# Mutational analysis of an antibody Fv against a laminin EGF-like domain-containing protein

The target is a laminin EGF-like domain-containing protein from Bilateria.

Target sequence: MLRLLVACSCHPVGALGKMCNQTTGQCPCKDGVTGLTCNRCAKGYQQSKSPIAPCISKAMFRVGEPKKNS

Starting Fv, numbered sequentially along each chain: VH: DVKLQESGGGLVQPGGSLKLSCAASGFTFSEHDFSWVRQTPEKRLEWVAYINKDGDVIYYPDTVKGRFTISRDNAKNTLYLQMNSLKEDTAMYYCARELDFLSPEDNTEVWGAGTTVTVSS VL: DIQMTQSPSSLSASLGGKVTITCKASQDIILSLAWYQHKPGKGPRLLIHYASTLEPGIPSRFSGSGSGRDYSFSISNLEPEDIATYYCLQRGLPDTFGGGTKLEIK

Predicted structure:
């Protein structure tokens, strides 16, 4: 038989796993990711174009800086 | 219906300026990052500008840095590309809505059909 | 900047056949590679991102593979609608496209 489980809606890219807090529904989020289901970037972060590390700090871009030292 | 439409292309002299527009419809414009990409007469594709949804991360390749300015007006659902000091910039210019890995409804790229810029004396 | 070398520059194939296009990066790009289809009069269409992940709505006869510097893209069971130019793209800042491959169906 089944025990009743809280249905988790963790984002497949943004969350670390599929299991969420049984009381709140909060999914464990990757670095820089936020939201109950880990479906958006936290303040100060933006998407990185990488599903492995989907949010990166905006400070790493140094606004208006298009390149790094080679 | 998710749609991007570029406008503002035309014939311009070397050293001149031109401002492109990209009108968006069918999605929440303010939640997305955008880019401009161009196809040269040699059929090469080149990325030329990026702006994030908050407007506070903007990026250009060296070939256009200092001459091109990307901007957005979320109230008008419109993306812009201001092009100054035009030289070897003849191309078809496309705007593109960037892939969003965290939004399942908005995780696809969308491109316009393009607008032609010709730099000729 | 990263350089992308795409091969071949053009190819011709029969309906129902299979073609393979390759891209080689000047350095390890860690799967940060996409494949695009471009037809005249339309904007480019993303087919595959992150080397092998098919975009929603793209038929499974399109595929991508590779790692490190070496990436491949294949179309099986070629259809007339597949006539197009195909590009790889290394995603980064800057993004870098390959030189393109014009596919014709004979």
């Amino acid at each position: 038989m089944l025990r009743l489980l809280v249905a988790c809606s963790c984002h497949p890219v943004g969350a670390l796993g599929k299991m969420c807090n049984q009381t709140t529904g909060q999914c464990p989020c990757k670095d820089g990711v936020t939201g109950l289901t880990c479906n958006r970037c936290a303040k100060g972060y933006q998407q990185s174009k990488s599903p492995i590390a989907p949010c990166i700090s905006k400070a790493m871009f140094r606004v208006g800086e298009p390149k790094k030292n080679s | 219906d998710v749609k991007l439409q570029e406008s503002g292309g035309g014939l311009v002299q070397p050293g001149g300026s031109l401002k492109l527009s990209c009108a968006a419809s069918g999605f929440t414009f303010s939640e997305h990052d955008f880019s401009w990409v161009r196809q040269t007469p040699e059929k090469r594709l080149e990325w030329v500008a990026y702006i994030n949804k908050d407007g506070d991360v903007i990026y250009y390749p060296d070939t256009v840095k200092g001459r091109f300015t990307i901007s957005r007006d979320n109230a008008k659902n419109t993306l812009y590309l201001q092009m100054n000091s035009l030289k070897e910039d003849t191309a078809m210019y496309y705007c593109a809505r960037e892939l969003d890995f965290l939004s399942p409804e908005d995780n696809t790229e969308v491109w316009g059909a393009g607008t032609t810029v010709t730099v000729s004396s | 900047d990263i350089q992308m070398t795409q091969s071949p520059s053009s190819l011709s194939a029969s309906l129902g056949g299979k073609v393979t296009i390759t891209c080689k990066a000047s350095q390890d790009i860690i799967l940060s590679l996409a494949w695009y289809q471009h037809k005249p009069g339309k904007g480019p269409r993303l087919l595959i991102h992150y080397a092998s992940t098919l975009e929603p709505g793209i038929p499974s006869r399109f595929s991508g593979s590779g790692s490190g510097r070496d990436y491949s893209f294949s179309i099986s069971n070629l259809e007339p609608e597949d006539i197009a130019t195909y590009y790889c793209l290394q995603r980064g800042l800057p993004d870098t496209f390959g030189g393109g491959t014009k596919l014709e169906i004979k």

All structures and binding outcomes described here are computational predictions, not measurements.

## Heavy-chain D56->E

Heavy-chain D56, in CDR-H2, lies against target K58 and forms a salt bridge with it. Lengthening it to glutamate is predicted to be neutral, and the starting design remains the current lead. E56 keeps the salt bridge without the close packing, which suggests that the flexible lysine can accommodate either acid.

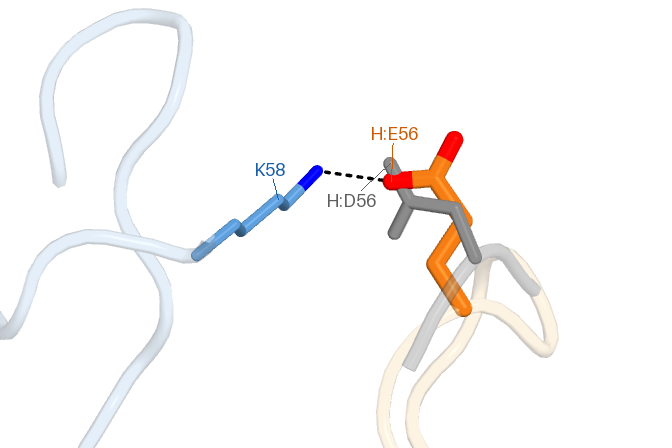
Heavy-chain D56->E beside target K58, with the old side chain in gray, the new one in orange and target residues in blue. Throughout, dashed lines are the polar contacts of just the one model drawn; some don't hold up in repeat predictions, and the text doesn't count them.

## Light-chain R91->E

This mutation reverses the charge of light-chain R91, a CDR-L3 residue with no consistent target contact. The variant comes out behind in the prediction and is dropped. It cannot be placed reliably on the target, so no contacts are available to explain the loss.

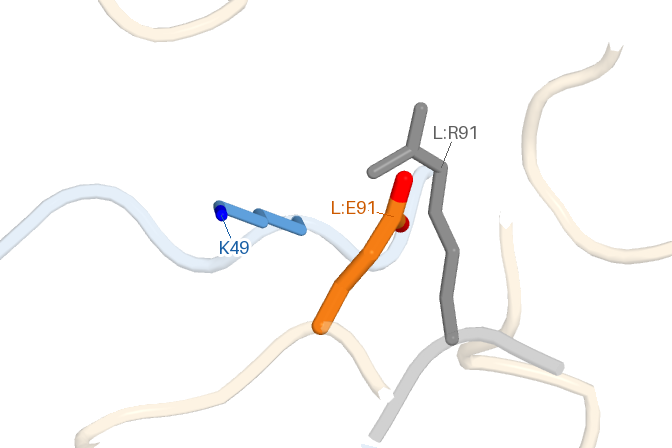
Light-chain R91->E, shown with target K49.

## Heavy-chain Y50->W, D54->W and D100->N

In CDR-H2, heavy-chain Y50 rests against target K49 and D54 pairs with target K58, while D100 in CDR-H3 grazes target Q47. Replacing all three is predicted to be deleterious, and the current lead stands. The binding orientation becomes uncertain. Crowding by the tryptophans or removal of negative charge could be responsible, but the effects cannot be separated.

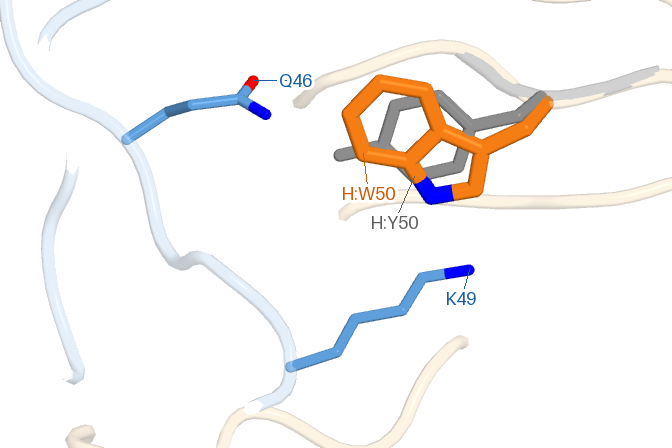
Heavy-chain Y50->W with target Q46 and K49, the variant superposed on the earlier design's pose.

## Heavy-chain D54->R, Y59->V and L102->I

Heavy-chain D54 forms a salt bridge with target K58, and Y59, also in CDR-H2, has no stable partner. In CDR-H3, L102 contacts target V13, N39 and R40 and makes a backbone hydrogen bond to H11. The combined mutations leave predicted binding about the same and are not retained.

R54 brings a like charge close to target K58, V59 meets target F61, and I102 adds target P54 to its packing while losing the hydrogen bond. Added nonpolar contact may offset the poorer polar interactions, or each change may simply matter little.

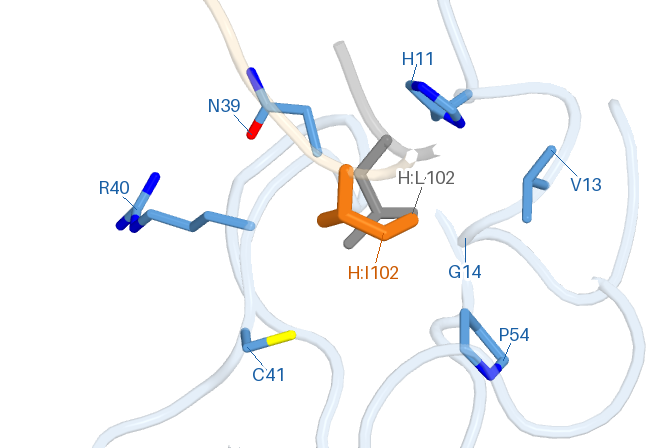
Heavy-chain L102->I among target residues including H11, V13, N39, R40 and P54.

## Heavy-chain D56->W

Tryptophan replaces heavy-chain D56, which meets target K58 through both packing and charge. The variant is expected to be a weaker binder and is set aside. No well-defined complex emerges. Since glutamate is tolerated here, loss of the negative charge is a plausible cause, although the bulk of the indole may contribute.

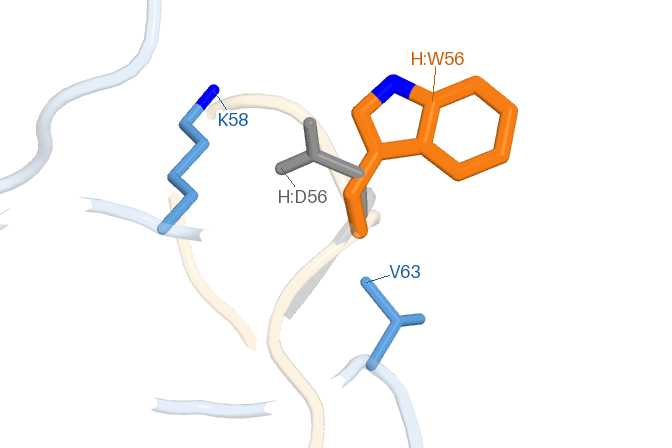
Heavy-chain D56->W with target K58 and V63, the variant superposed on the earlier design's pose.

## Heavy-chain D56->Y

The same partner of target K58, heavy-chain D56, now becomes tyrosine. The result is a predicted loss, leaving the current lead unchanged. The placement of the Fv is again unreliable. Taken together, the substitutions at this position suggest that it prefers an acid, and that a hydroxyl on an aromatic ring cannot stand in for a carboxylate.

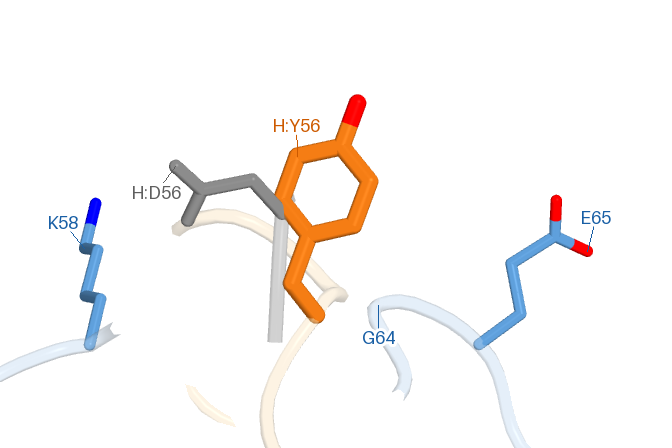
Heavy-chain D56->Y, shown with target K58, G64 and E65.

## Heavy-chain N52->H

Heavy-chain N52, in CDR-H2, hydrogen-bonds to target Q46. With histidine in its place, the modelled interface deteriorates, and asparagine is kept. The new contacts cannot be assigned with confidence. Histidine can also donate and accept hydrogen bonds, but its larger ring may not reproduce the geometry of the compact amide.

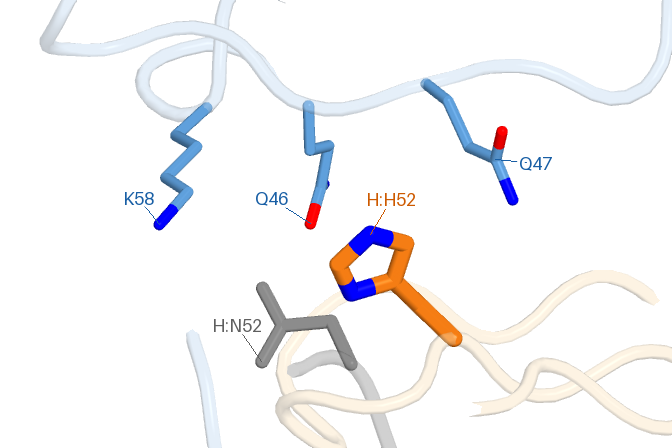
Heavy-chain N52->H, shown with target Q46, Q47 and K58.

## Heavy-chain V57->I with light-chain R91->Y and L93->P

Heavy-chain V57, in CDR-H2, sits among target Q46, K58 and F61. In CDR-L3, light-chain R91 lacks a steady contact and L93 leans on target F61. Together the mutations are predicted to be beneficial, and this variant becomes the current lead.

Heavy-chain I57 keeps the same neighbors. Light-chain Y91 lies along target K49 and hydrogen-bonds to its backbone, while P93 only brushes target F61. The Fv also shifts: heavy-chain D33 gains a hydrogen bond to target Q46, heavy-chain D100 settles against target Q47, and light-chain Y50 reaches target S50. Light-chain D95 loses its salt bridge to target K49. Exchanging a positive charge for an aromatic ring beside this lysine could explain the gain, but none of the mutations is tested alone.

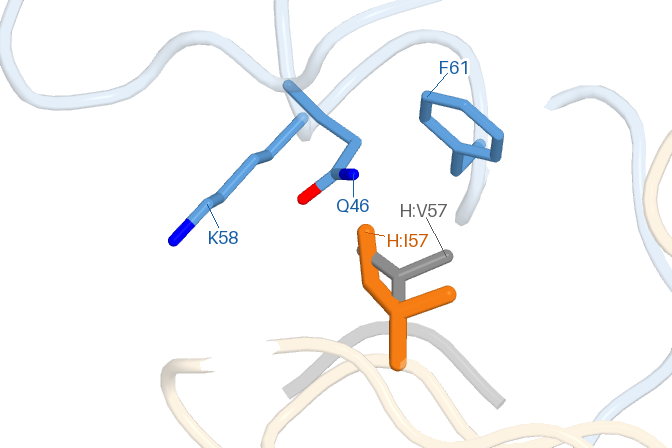
Heavy-chain V57->I, shown with target Q46, K58 and F61.

## Heavy-chain D33->L

In the current lead, heavy-chain D33 of CDR-H1 hydrogen-bonds to target Q46. Changing it to leucine brings a large predicted loss, and the mutation is discarded. The variant has no dependable binding orientation. Leucine is branched like aspartate, but its side chain cannot accept hydrogen bonds, so it probably leaves the target's glutamines poorly partnered.

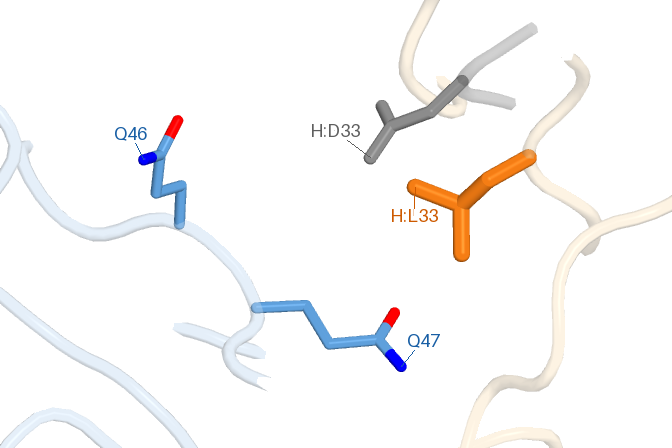
Heavy-chain D33->L, shown with target Q46 and Q47.

## Light-chain P94->G

Light-chain P94, in CDR-L3, makes no persistent contact with the target. The glycine variant comes out behind in the prediction, so proline stays. In a shifted pose, G94 skims target P66, K67 and N69. Hydrogen bonds are lost between heavy-chain L102 and target H11, and between light-chain Y91 and the target K49 backbone. Proline may act indirectly, restraining a loop that glycine leaves too flexible.

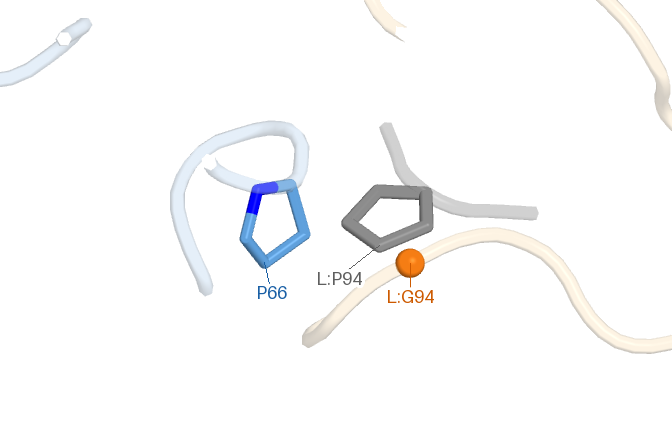
Light-chain P94->G with target P66, the earlier binder superposed on the new pose.

## Heavy-chain D33->Q

Heavy-chain D33, the hydrogen-bond partner of target Q46, is changed to the longer, uncharged glutamine. This variant is expected to be a much weaker binder and is not kept.

Q33 makes only glancing contact with target Q46 and Q47, and the Fv moves. Heavy-chain D100 gains a hydrogen bond to target Q47, but L99 loses its backbone bond to that residue, and L102 loses its bond to target H11 and its contact with V13. With leucine also disfavored, the position appears to need the short reach or charge of aspartate, beyond polarity alone.

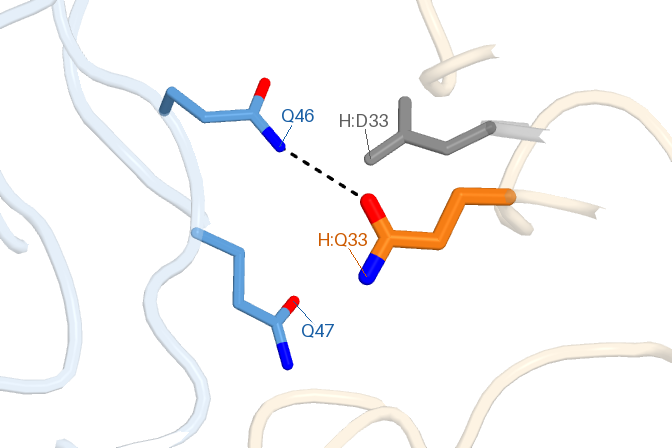
Heavy-chain D33->Q, shown with target Q46 and Q47.

## Heavy-chain F101->L

Heavy-chain F101, in CDR-H3, touches target V13, K49 and S50 and makes a backbone hydrogen bond to H11. With leucine here the modelled interface improves, and the mutation joins the current lead. L101 preserves those interactions and adds target P51, while light-chain P93 closes against target F61. The smaller, branched side chain probably fits this surface better than a flat ring.

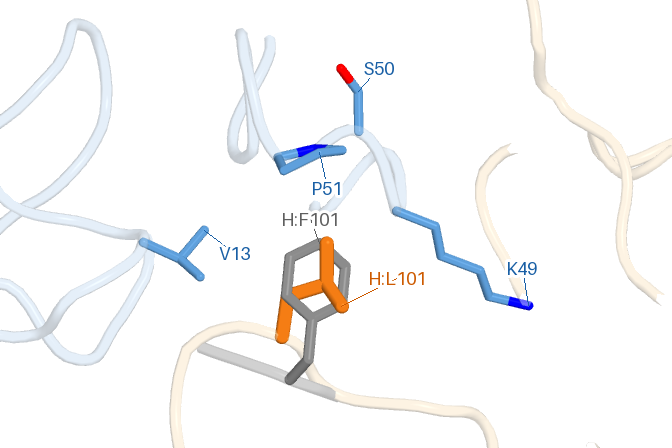
Heavy-chain F101->L, shown with target V13, K49, S50 and P51.

## Heavy-chain Y59->F

Heavy-chain Y59 now rests against target F61, and this mutation removes only its hydroxyl. The variant comes out ahead in the prediction and becomes the current lead. F59 contacts both target F61 and R62, and heavy-chain D56 gains a salt bridge to that arginine. A wholly nonpolar ring may let this helical stretch of the target sit more snugly against CDR-H2.

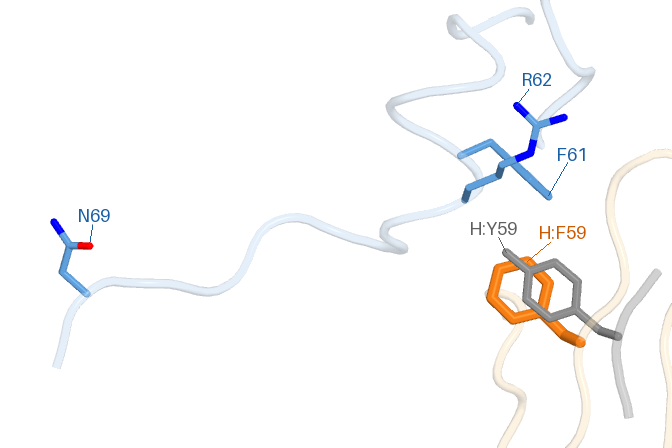
Heavy-chain Y59->F, shown with target F61, R62 and N69.

## Light-chain P93->T

Threonine replaces light-chain P93, which lies against target F61. The mutation is predicted to be deleterious and is not carried forward.

The pose changes, with T93 contacting target P66 and K67 and hydrogen-bonding to their backbone. Heavy-chain E109 gains a salt bridge to target K49, but target R62 loses its backbone hydrogen bond with heavy-chain D56 and its packing with I57. The new interactions apparently do not compensate for the disturbance around the target helix.

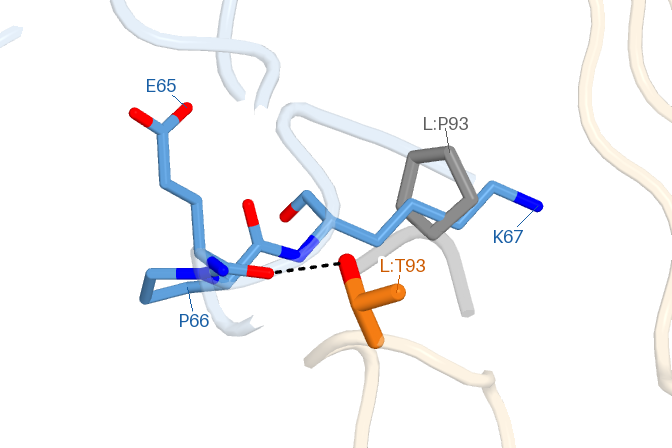
Light-chain P93->T with target E65, P66 and K67, the earlier binder superposed on the new pose.

## Heavy-chain I57->W, L99->D and L101->N

Heavy-chain I57 contacts target Q46, K58, F61 and R62. In CDR-H3, L99 lies against target K49 and L101 against target V13, K49, S50 and P51, with backbone hydrogen bonds to target Q47 and H11, respectively. The combination gives a predicted loss, and the current lead is retained.

W57 trades target R62 for I56, D99 forms a salt bridge with target K49, and N101 hydrogen-bonds to that lysine's backbone. Heavy-chain F59 reaches target V63 and light-chain S32 reaches target K67. However, the leucines' packing and backbone bonds disappear, heavy-chain Y50 loses a hydrogen bond to target Q46, and heavy-chain D56 loses its links to target R62. The polar contacts may be poor substitutes for the packing, though no single mutation can be blamed.

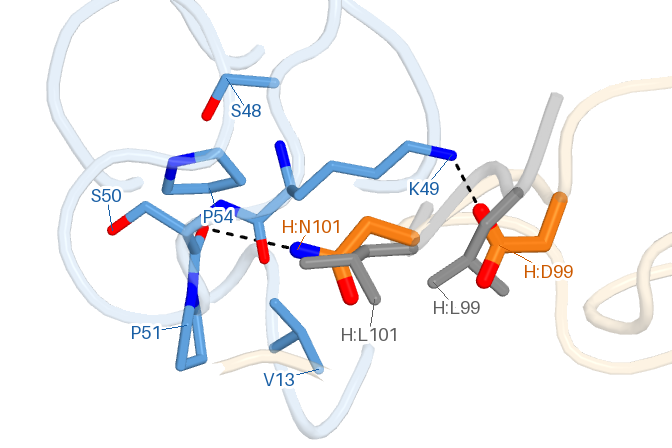
Heavy-chain L101->N and L99->D, shown with target V13, S48, K49, S50, P51 and P54.

## The resulting design and what the predictions favor

The best design carries heavy-chain V57->I, Y59->F and F101->L with light-chain R91->Y and L93->P. Its interface is modelled with confidence, and it is expected to be a much stronger binder than the starting Fv.

Final sequence: VH: DVKLQESGGGLVQPGGSLKLSCAASGFTFSEHDFSWVRQTPEKRLEWVAYINKDGDIIFYPDTVKGRFTISRDNAKNTLYLQMNSLKEDTAMYYCARELDLLSPEDNTEVWGAGTTVTVSS VL: DIQMTQSPSSLSASLGGKVTITCKASQDIILSLAWYQHKPGKGPRLLIHYASTLEPGIPSRFSGSGSGRDYSFSISNLEPEDIATYYCLQYGPPDTFGGGTKLEIK

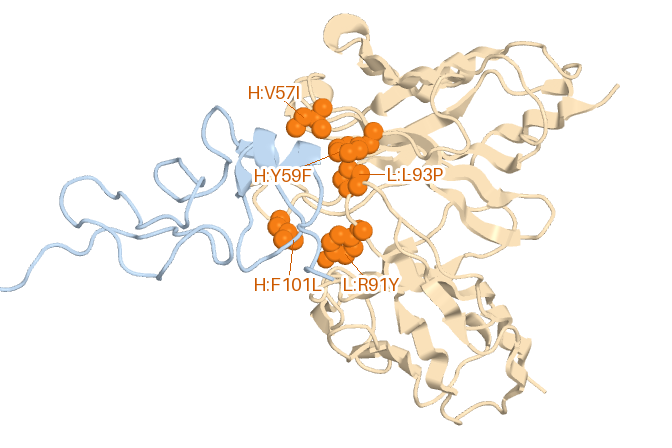
The whole final complex, with the target in pale blue, the binder in pale orange and side chains that differ from the start as orange spheres.

Opposite target Q46 and Q47, the predictions favor short polar side chains: above all heavy-chain D33, and also N52. At the helix bearing target K58, F61 and R62, they favor an acid at heavy-chain 56 and nonpolar packing from heavy-chain F59 and light-chain P93, alongside heavy-chain I57. Heavy-chain L101 and L102 supply aliphatic surface to the target loops around V13, R40 and P51, with backbone bonds to H11. Target K49 pairs with heavy-chain E98 and is flanked by heavy-chain L99 and light-chain Y91.

The predictions disfavor leucine or glutamine at heavy-chain 33, histidine at heavy-chain 52, aromatic residues at heavy-chain 56, glutamate at light-chain 91, and the tested replacements of light-chain P93 and P94. They also weigh against adding polar contacts at the expense of established packing and backbone hydrogen bonds.